# Nanobody mutations against a Nocardia YbaB/EbfC protein

The target is a Nocardia protein of the YbaB/EbfC family of DNA-binding proteins.

Target sequence: MDDFAKAVTDFQAKMADLTRIQEERTQLVGVGTASRRRVRVTVNADGIAVDITFAGDIGALGFAEIAAAVTEASRAAVLDVAGKSTALMGATILEQQAPPPMDDLLATIRGLRDQLG

Starting nanobody (VHH) sequence: QVQLVESGGGLVQPGGSLRLSCAASGFPFHLTMMNWVRQPPGKGLEWVSDILAGSGRTTYVDSVEGRFTIIRDNDKKMVYLQMTSLKTEDTAVYYCAKDPGKGADDDFDHEGQGTQVTVSS

Predicted complex (target, then binder):
């Protein structure tokens, strides 16, 4: 009875931890800049742009240059949020697994990407 | 409370090197883009470099590209600026600044007293 209650409590604590970490991940944002900080893009955890801002001297650029800068800043923002997300999820995966089949799968995926890249 | 404490400045000859340090506290440093800005004598602030929190991507103003390197240490909550091949034009008070939240270039959120760099021939 006491052992069962402890097992239920331990499971609930782990589930709360996972829920908290997933909530933290979904609240992450990534930031990217381009054109000497004249363009700044912020994306959410899914890579969707939630804000784009320009510095005051943006008017010195033509529209094609602005478009290229937004594209570059957006790519940088996605890489930024991916880096934050990977750090959060990587720590969680390592804490939960001793010899994880997940590591074998990830190594296989990276190997395929490297061969294709 | 946000605190940014700069150090490592000094007097150096042209062509010399310095490493500036910035100790940060009071905000989620590991999620915050960090900047170096400088104020030359009698002039306004100018942006020098930034470093993104997640990717670690760095950018620099043209005049320091190839000479300065921005580095961050999230565990120690430190930002550094490694300066080499210093020129008299680099003479300024240097501040570290956290991401302003909005606006790409306009208002840097610097809280410290800065550190003086003097490059004298």

Residues are numbered sequentially along each chain, not by an antibody scheme. The target's site combines a helical face running from E72 to K84, strands carrying V31, T33, R38 to R40 and T53, and loops that include R36, R37, A55 and G56.

All structures and binding effects described here are model predictions, so experiments might show something different. Each mutant is built on and compared with the current lead, initially the starting nanobody.

## D50N

Binder D50 forms a salt bridge with target R37. Replacing it with asparagine has an essentially neutral predicted effect. N50 gives up the salt bridge and hydrogen bonds to target T33, which may offset the loss. The current lead keeps D50.

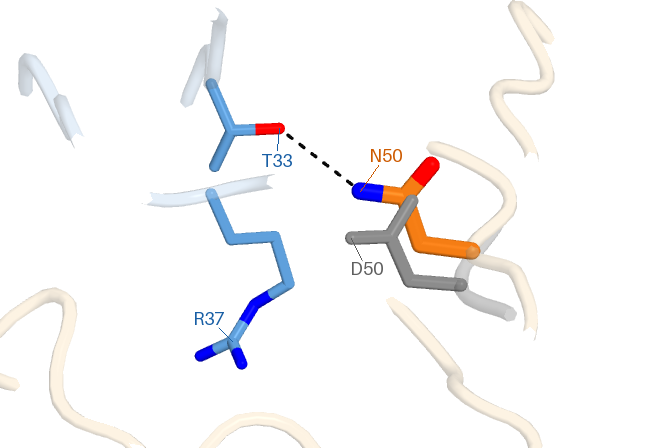
D50N beside target T33 and R37, with the old side chain in gray, the new one in orange and target residues in blue. The close-ups each come from a single predicted structure, whose polar contacts are dashed; some don't hold up in repeat predictions, and the text doesn't count them.

## M33W

Binder M33, here changed to tryptophan, only grazes target T33, R37 and R40. The mutation is predicted to destabilize the complex severely and is dropped. No reliable pose emerges, so the cause is uncertain, but a rigid indole may not fit where flexible methionine does.

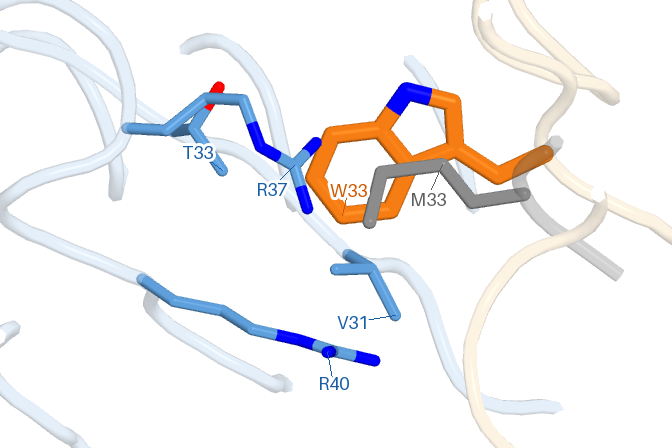
M33W with target V31, T33, R37 and R40.

## A53G

Glycine removes the methyl group of binder A53, which makes marginal contact with D80 and K84 on the target helix. The predicted effect is strongly negative, and the mutant cannot be placed with confidence. Such light contacts do not explain the loss; perhaps glycine makes this CDR2 loop too flexible. Alanine stays.

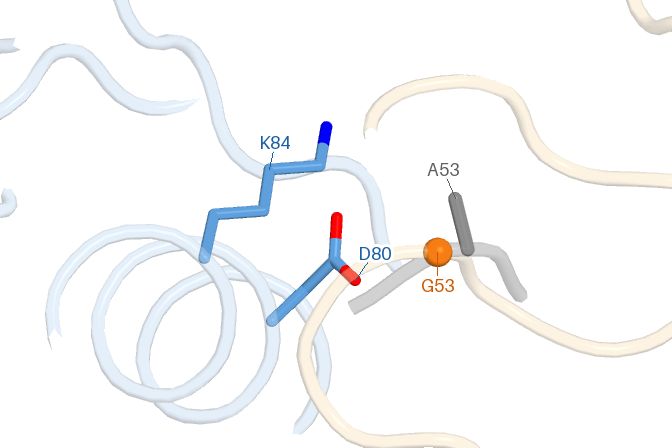
A53G with target D80 and K84.

## S55Y

Binder S55 rests against target L79 and makes a backbone hydrogen bond to target D80. With tyrosine here, predicted stability is about the same, and serine is retained. Y55 lies along target L79, A82 and G83, while a backbone bond to D80 now comes from binder A53. The position seems to have room for a ring without benefiting from it.

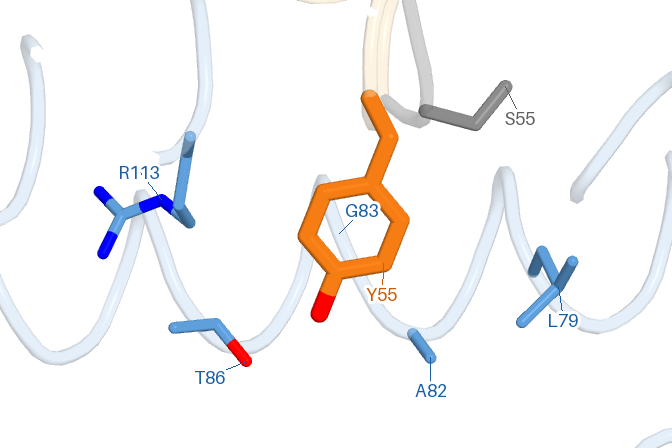
S55Y with target L79, A82, G83, T86 and R113, the old binder laid onto the new pose.

## G54K

Binder G54 hydrogen bonds through its backbone to target D80. Introducing lysine has a large negative predicted effect, leaves no dependable pose and is not carried forward. Although a positive charge near D80 looks attractive, the loop probably needs glycine to turn or to approach the helix closely.

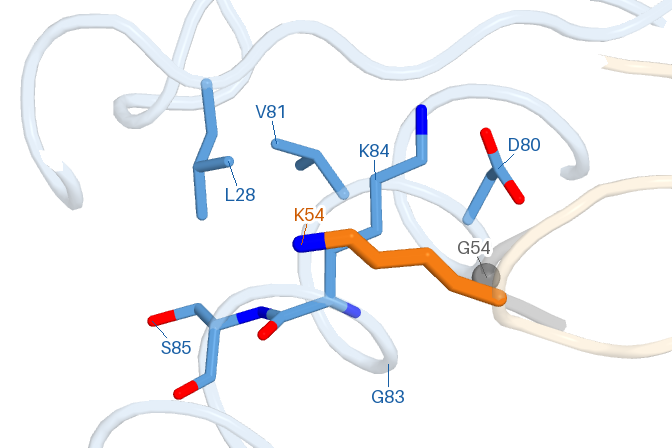
G54K laid onto the earlier design's pose, with target L28, D80, V81, G83, K84 and S85.

## L52N

Asparagine replaces binder L52, which sits against target V31 on a strand and D80 on the helix. This is predicted to stabilize the complex greatly, and the mutant becomes the current lead.

N52 keeps the D80 contact and adds a hydrogen bond to the backbone of V31. Nearby, binder M33 now packs against V31, and binder D50 gains a hydrogen bond to target T33. A compact amide likely suits a spot bordered by backbone and a carboxylate better than leucine does, and may let its neighbors settle closer.

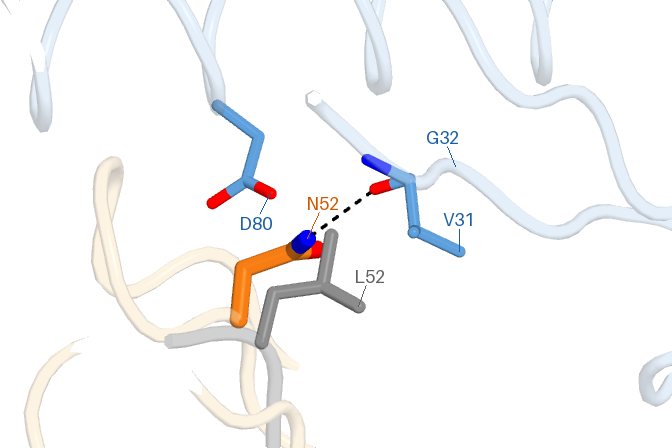
L52N with target V31, G32 and D80.

## D50Q

In the current lead, binder D50 has both a hydrogen bond to target T33 and a salt bridge with target R37. Glutamine makes little predicted difference and is not adopted. Q50 hydrogen bonds to both partners. Binder S55 gains packing against target D80, while binder M33, W47 and D105 lose it with target V31, R36 and A55, respectively. As with D50N, a neutral polar group appears sufficient.

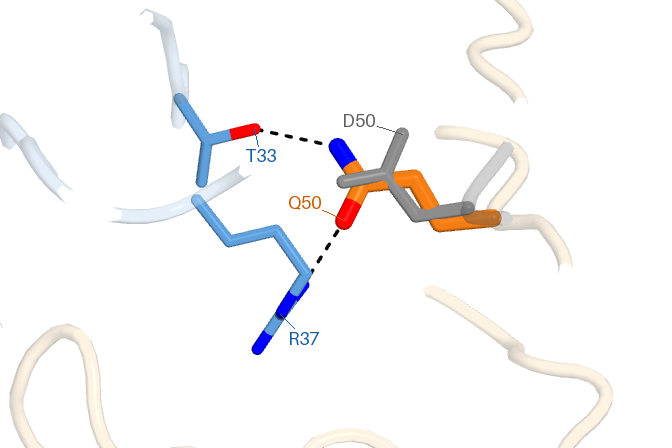
D50Q with target T33 and R37.

## G54E

This mutant puts glutamate at binder G54, whose backbone bonds to target D80. It is predicted to destabilize the complex sharply, with no trustworthy pose, so glycine remains. Repulsion from D80 could contribute, but since lysine also fares badly, crowding or an altered loop shape is the likelier common cause.

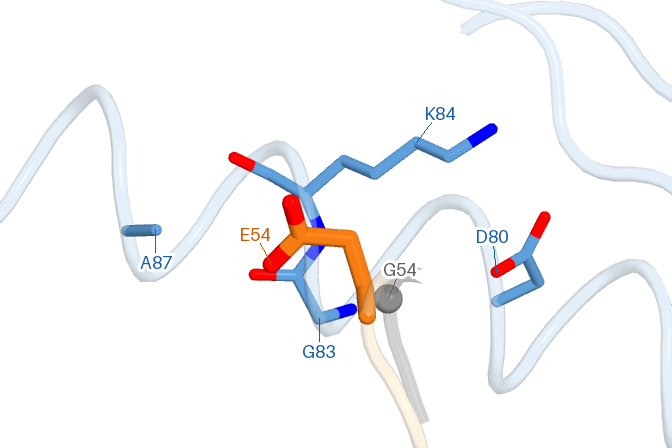
G54E laid onto the earlier design's pose, with target D80, G83, K84 and A87.

## K102Q

Binder K102, in CDR3, only brushes target R40. The predicted effect of glutamine is negligible, and the current lead stands. Q102 contacts target D51, while binder D105 loses its packing against target A55. These small changes may cancel out.

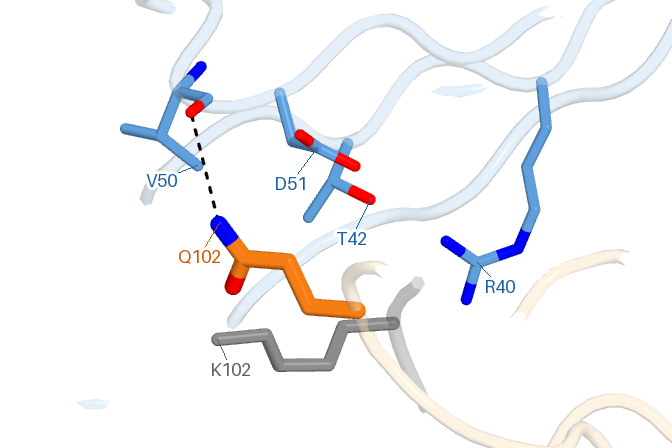
K102Q with target R40, T42, V50 and D51.

## A53G in the N52 background

Binder A53 still lies at the edge of contact with target D80 and K84 when glycine is substituted in the current lead. The predicted effect is again strongly negative, and alanine is kept. This time there is a pose: G53 skims D80, and binder D105 loses contact with target A55. That seems too little for so large a penalty, suggesting that alanine supports the loop's shape.

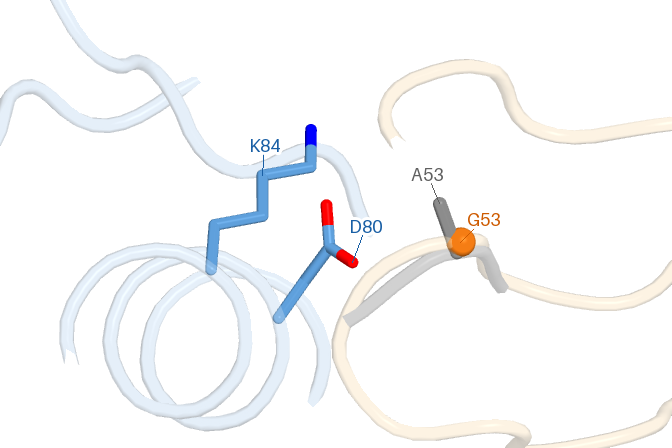
A53G with target D80 and K84.

## D99S

Binder D99 forms salt bridges with both R37 and R40 of the target. Serine in its place is predicted to destabilize the complex and is set aside. S99 scarcely reaches R37, and the hydrogen bond from binder D50 to target T33 also disappears. A short, neutral hydroxyl probably cannot replace a carboxylate serving two arginines.

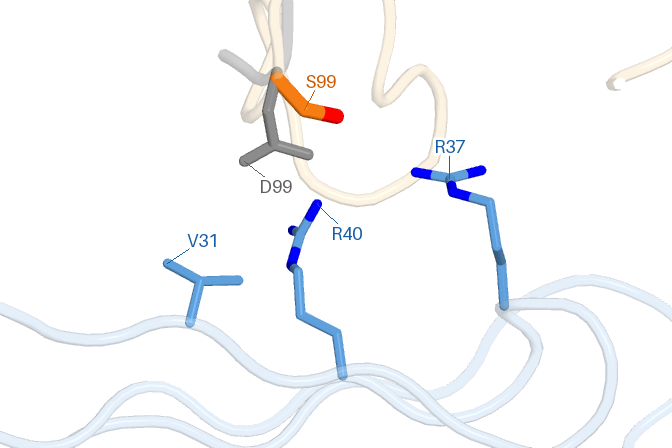
D99S with target V31, R37 and R40.

## M33I

Isoleucine replaces binder M33, which now lies against target V31 and T33. A large negative effect is predicted, so methionine stays. I33 retains only the V31 contact. Binder N35 and D50 lose their hydrogen bonds to target R37 and T33, respectively, and binder W47 loses contact with target R36. Taken with M33W, this suggests that the space needs a slender, flexible chain and tolerates branching or bulk poorly.

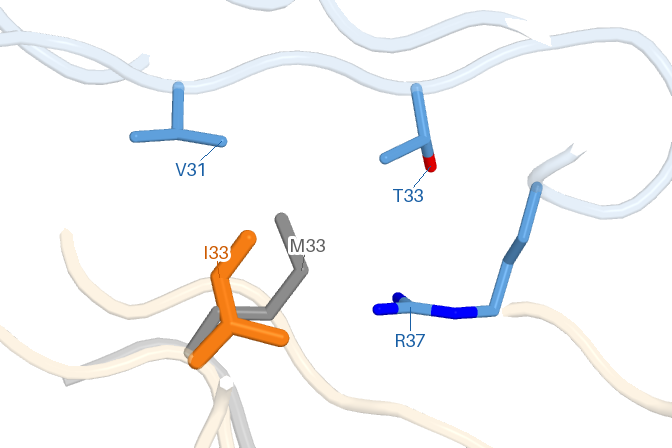
M33I with target V31, T33 and R37.

## N52Y

Binder N52 hydrogen bonds to the backbone of target V31 and leans on target D80. For tyrosine, the predicted effect is negative, and the current lead keeps asparagine.

Y52 touches target G32, A76 and D80 and bonds to the backbone of target T33, while binder D106 gains contact with target A55. However, binder D50 and R57 both lose their hydrogen bonds to T33, and binder W47 loses contact with target R36. The larger ring seems to make its contacts at its neighbors' expense.

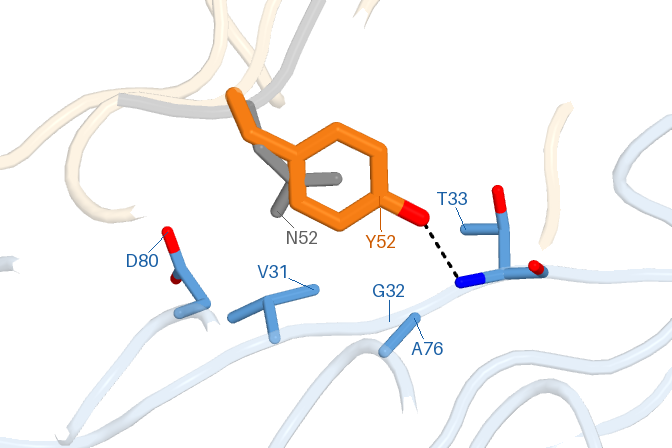
N52Y with target V31, G32, T33, A76 and D80.

## G101Q

The backbone of binder G101 hydrogen bonds to target R40. Glutamine leaves predicted stability roughly unchanged and is not retained. Q101 finds no consistent partner, but the backbone of binder P100 takes over the bond to R40. This stretch of CDR3 apparently adjusts to a new side chain more easily than the loop around binder G54.

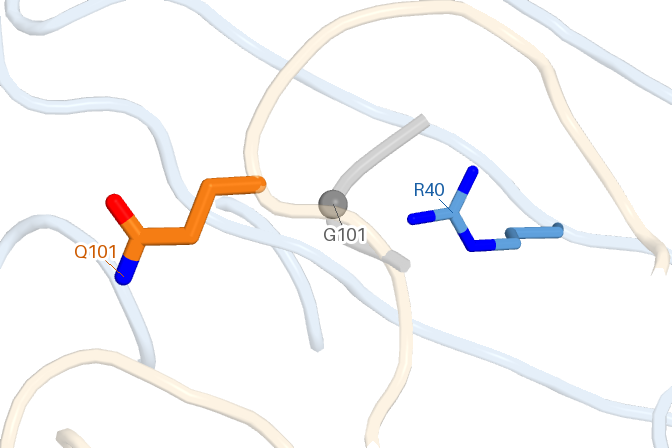
G101Q with target R40.

## N35E

Binder N35, just past CDR1, hydrogen bonds to target R37. Changing it to glutamate is predicted to stabilize the complex, and the mutation joins L52N in the current lead.

E35 packs against R37 and forms a salt bridge with it. Binder D50 loses its own salt bridge to that arginine, and binder D105 loses contact with target A55. The charge pair has thus moved, and the gain may mean that position 35 presents a carboxylate to R37 with better geometry.

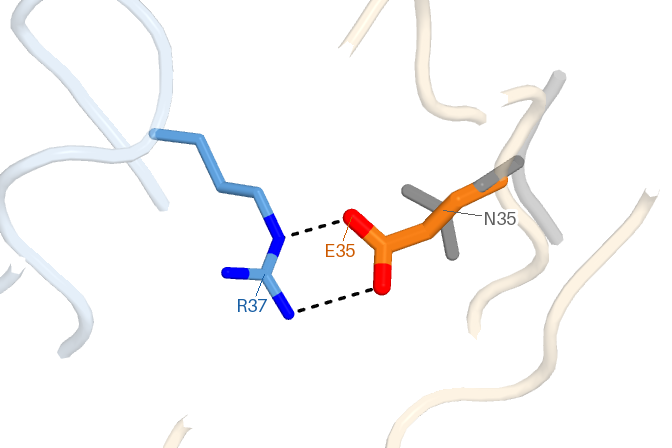
N35E with target R37.

## A104W

Binder A104, in CDR3, has no persistent contact with the target. With tryptophan, the predicted effect is positive, and this mutant becomes the current lead.

W104 spreads over target R37, R38, V39, R40, T53 and A55, and binder S55 gains packing against target D80. The indole likely helps by covering strand and loop surface that alanine cannot reach. Arginine-rich patches can suit aromatic rings, since they offer aliphatic stems and flat, cationic ends.

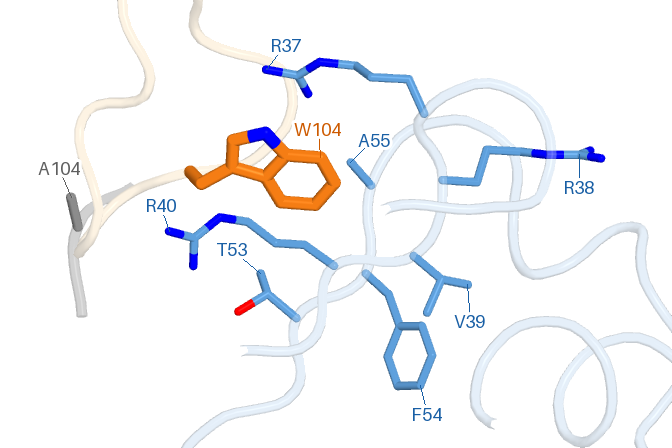
A104W with target R37, R38, V39, R40, T53, F54 and A55, the old binder laid onto the new pose.

## S55D

Aspartate replaces binder S55, which touches target L79 and D80 and makes a backbone hydrogen bond to the latter. The predicted effect is close to neutral, and serine stays. D55 keeps the L79 contact but brings a like charge near D80. Binder A53 picks up a backbone bond to D80, as in S55Y, and binder D62 packs against target R36, which may compensate.

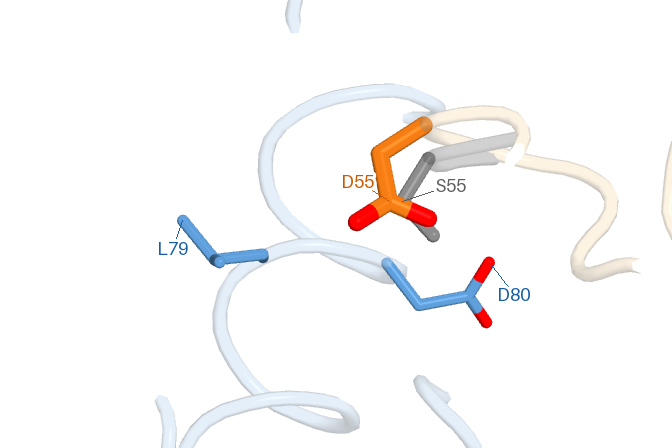
S55D with target L79 and D80.

## The design with N35E, L52N and A104W

The best design in the series carries N35E, L52N and A104W. Together they are predicted to stabilize the complex greatly relative to the start, and the interface is modelled with confidence.

Final sequence: QVQLVESGGGLVQPGGSLRLSCAASGFPFHLTMMEWVRQPPGKGLEWVSDINAGSGRTTYVDSVEGRFTIIRDNDKKMVYLQMTSLKTEDTAVYYCAKDPGKGWDDDFDHEGQGTQVTVSS

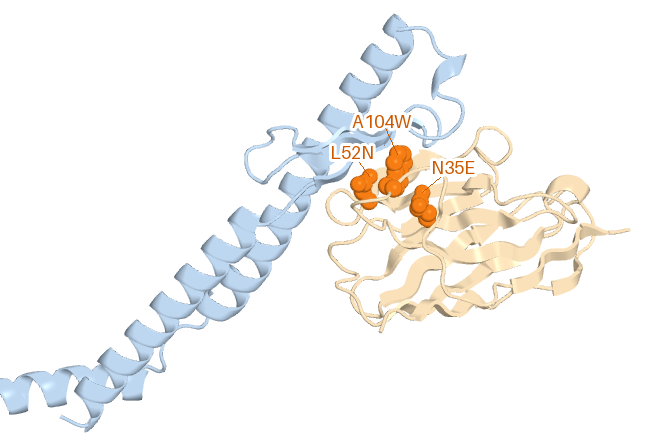
The whole final complex, with the target in pale blue, the binder in pale orange and side chains that differ from the start as orange spheres.

## What this target wants from a binder

The predictions favor well-placed acids and aromatic rings around the target's arginines. Binder E35, D62 and D99 pair with target R37, R36 and R40, respectively. Binder W47 and F108 also lie against R37, while a large ring at binder position 104 covers the adjoining strands.

Where the target's strand meets its helix, the models prefer flexible methionine at binder position 33 and a small amide at 52 that bonds to the backbone of target V31. Binder R57 links the backbone of target T33 to target E72, and binder L31 holds target K84, although neither binder position is varied here. Next to target D80, the preference is for binder A53 and G54.

The predictions argue against tryptophan or isoleucine at binder position 33, leucine or tyrosine at 52, glycine at 53, a long side chain of either charge at 54, and loss of the acid at 99. Binder positions 50, 55, 101 and 102 accept the substitutions tried, with no clear gain in predicted binding.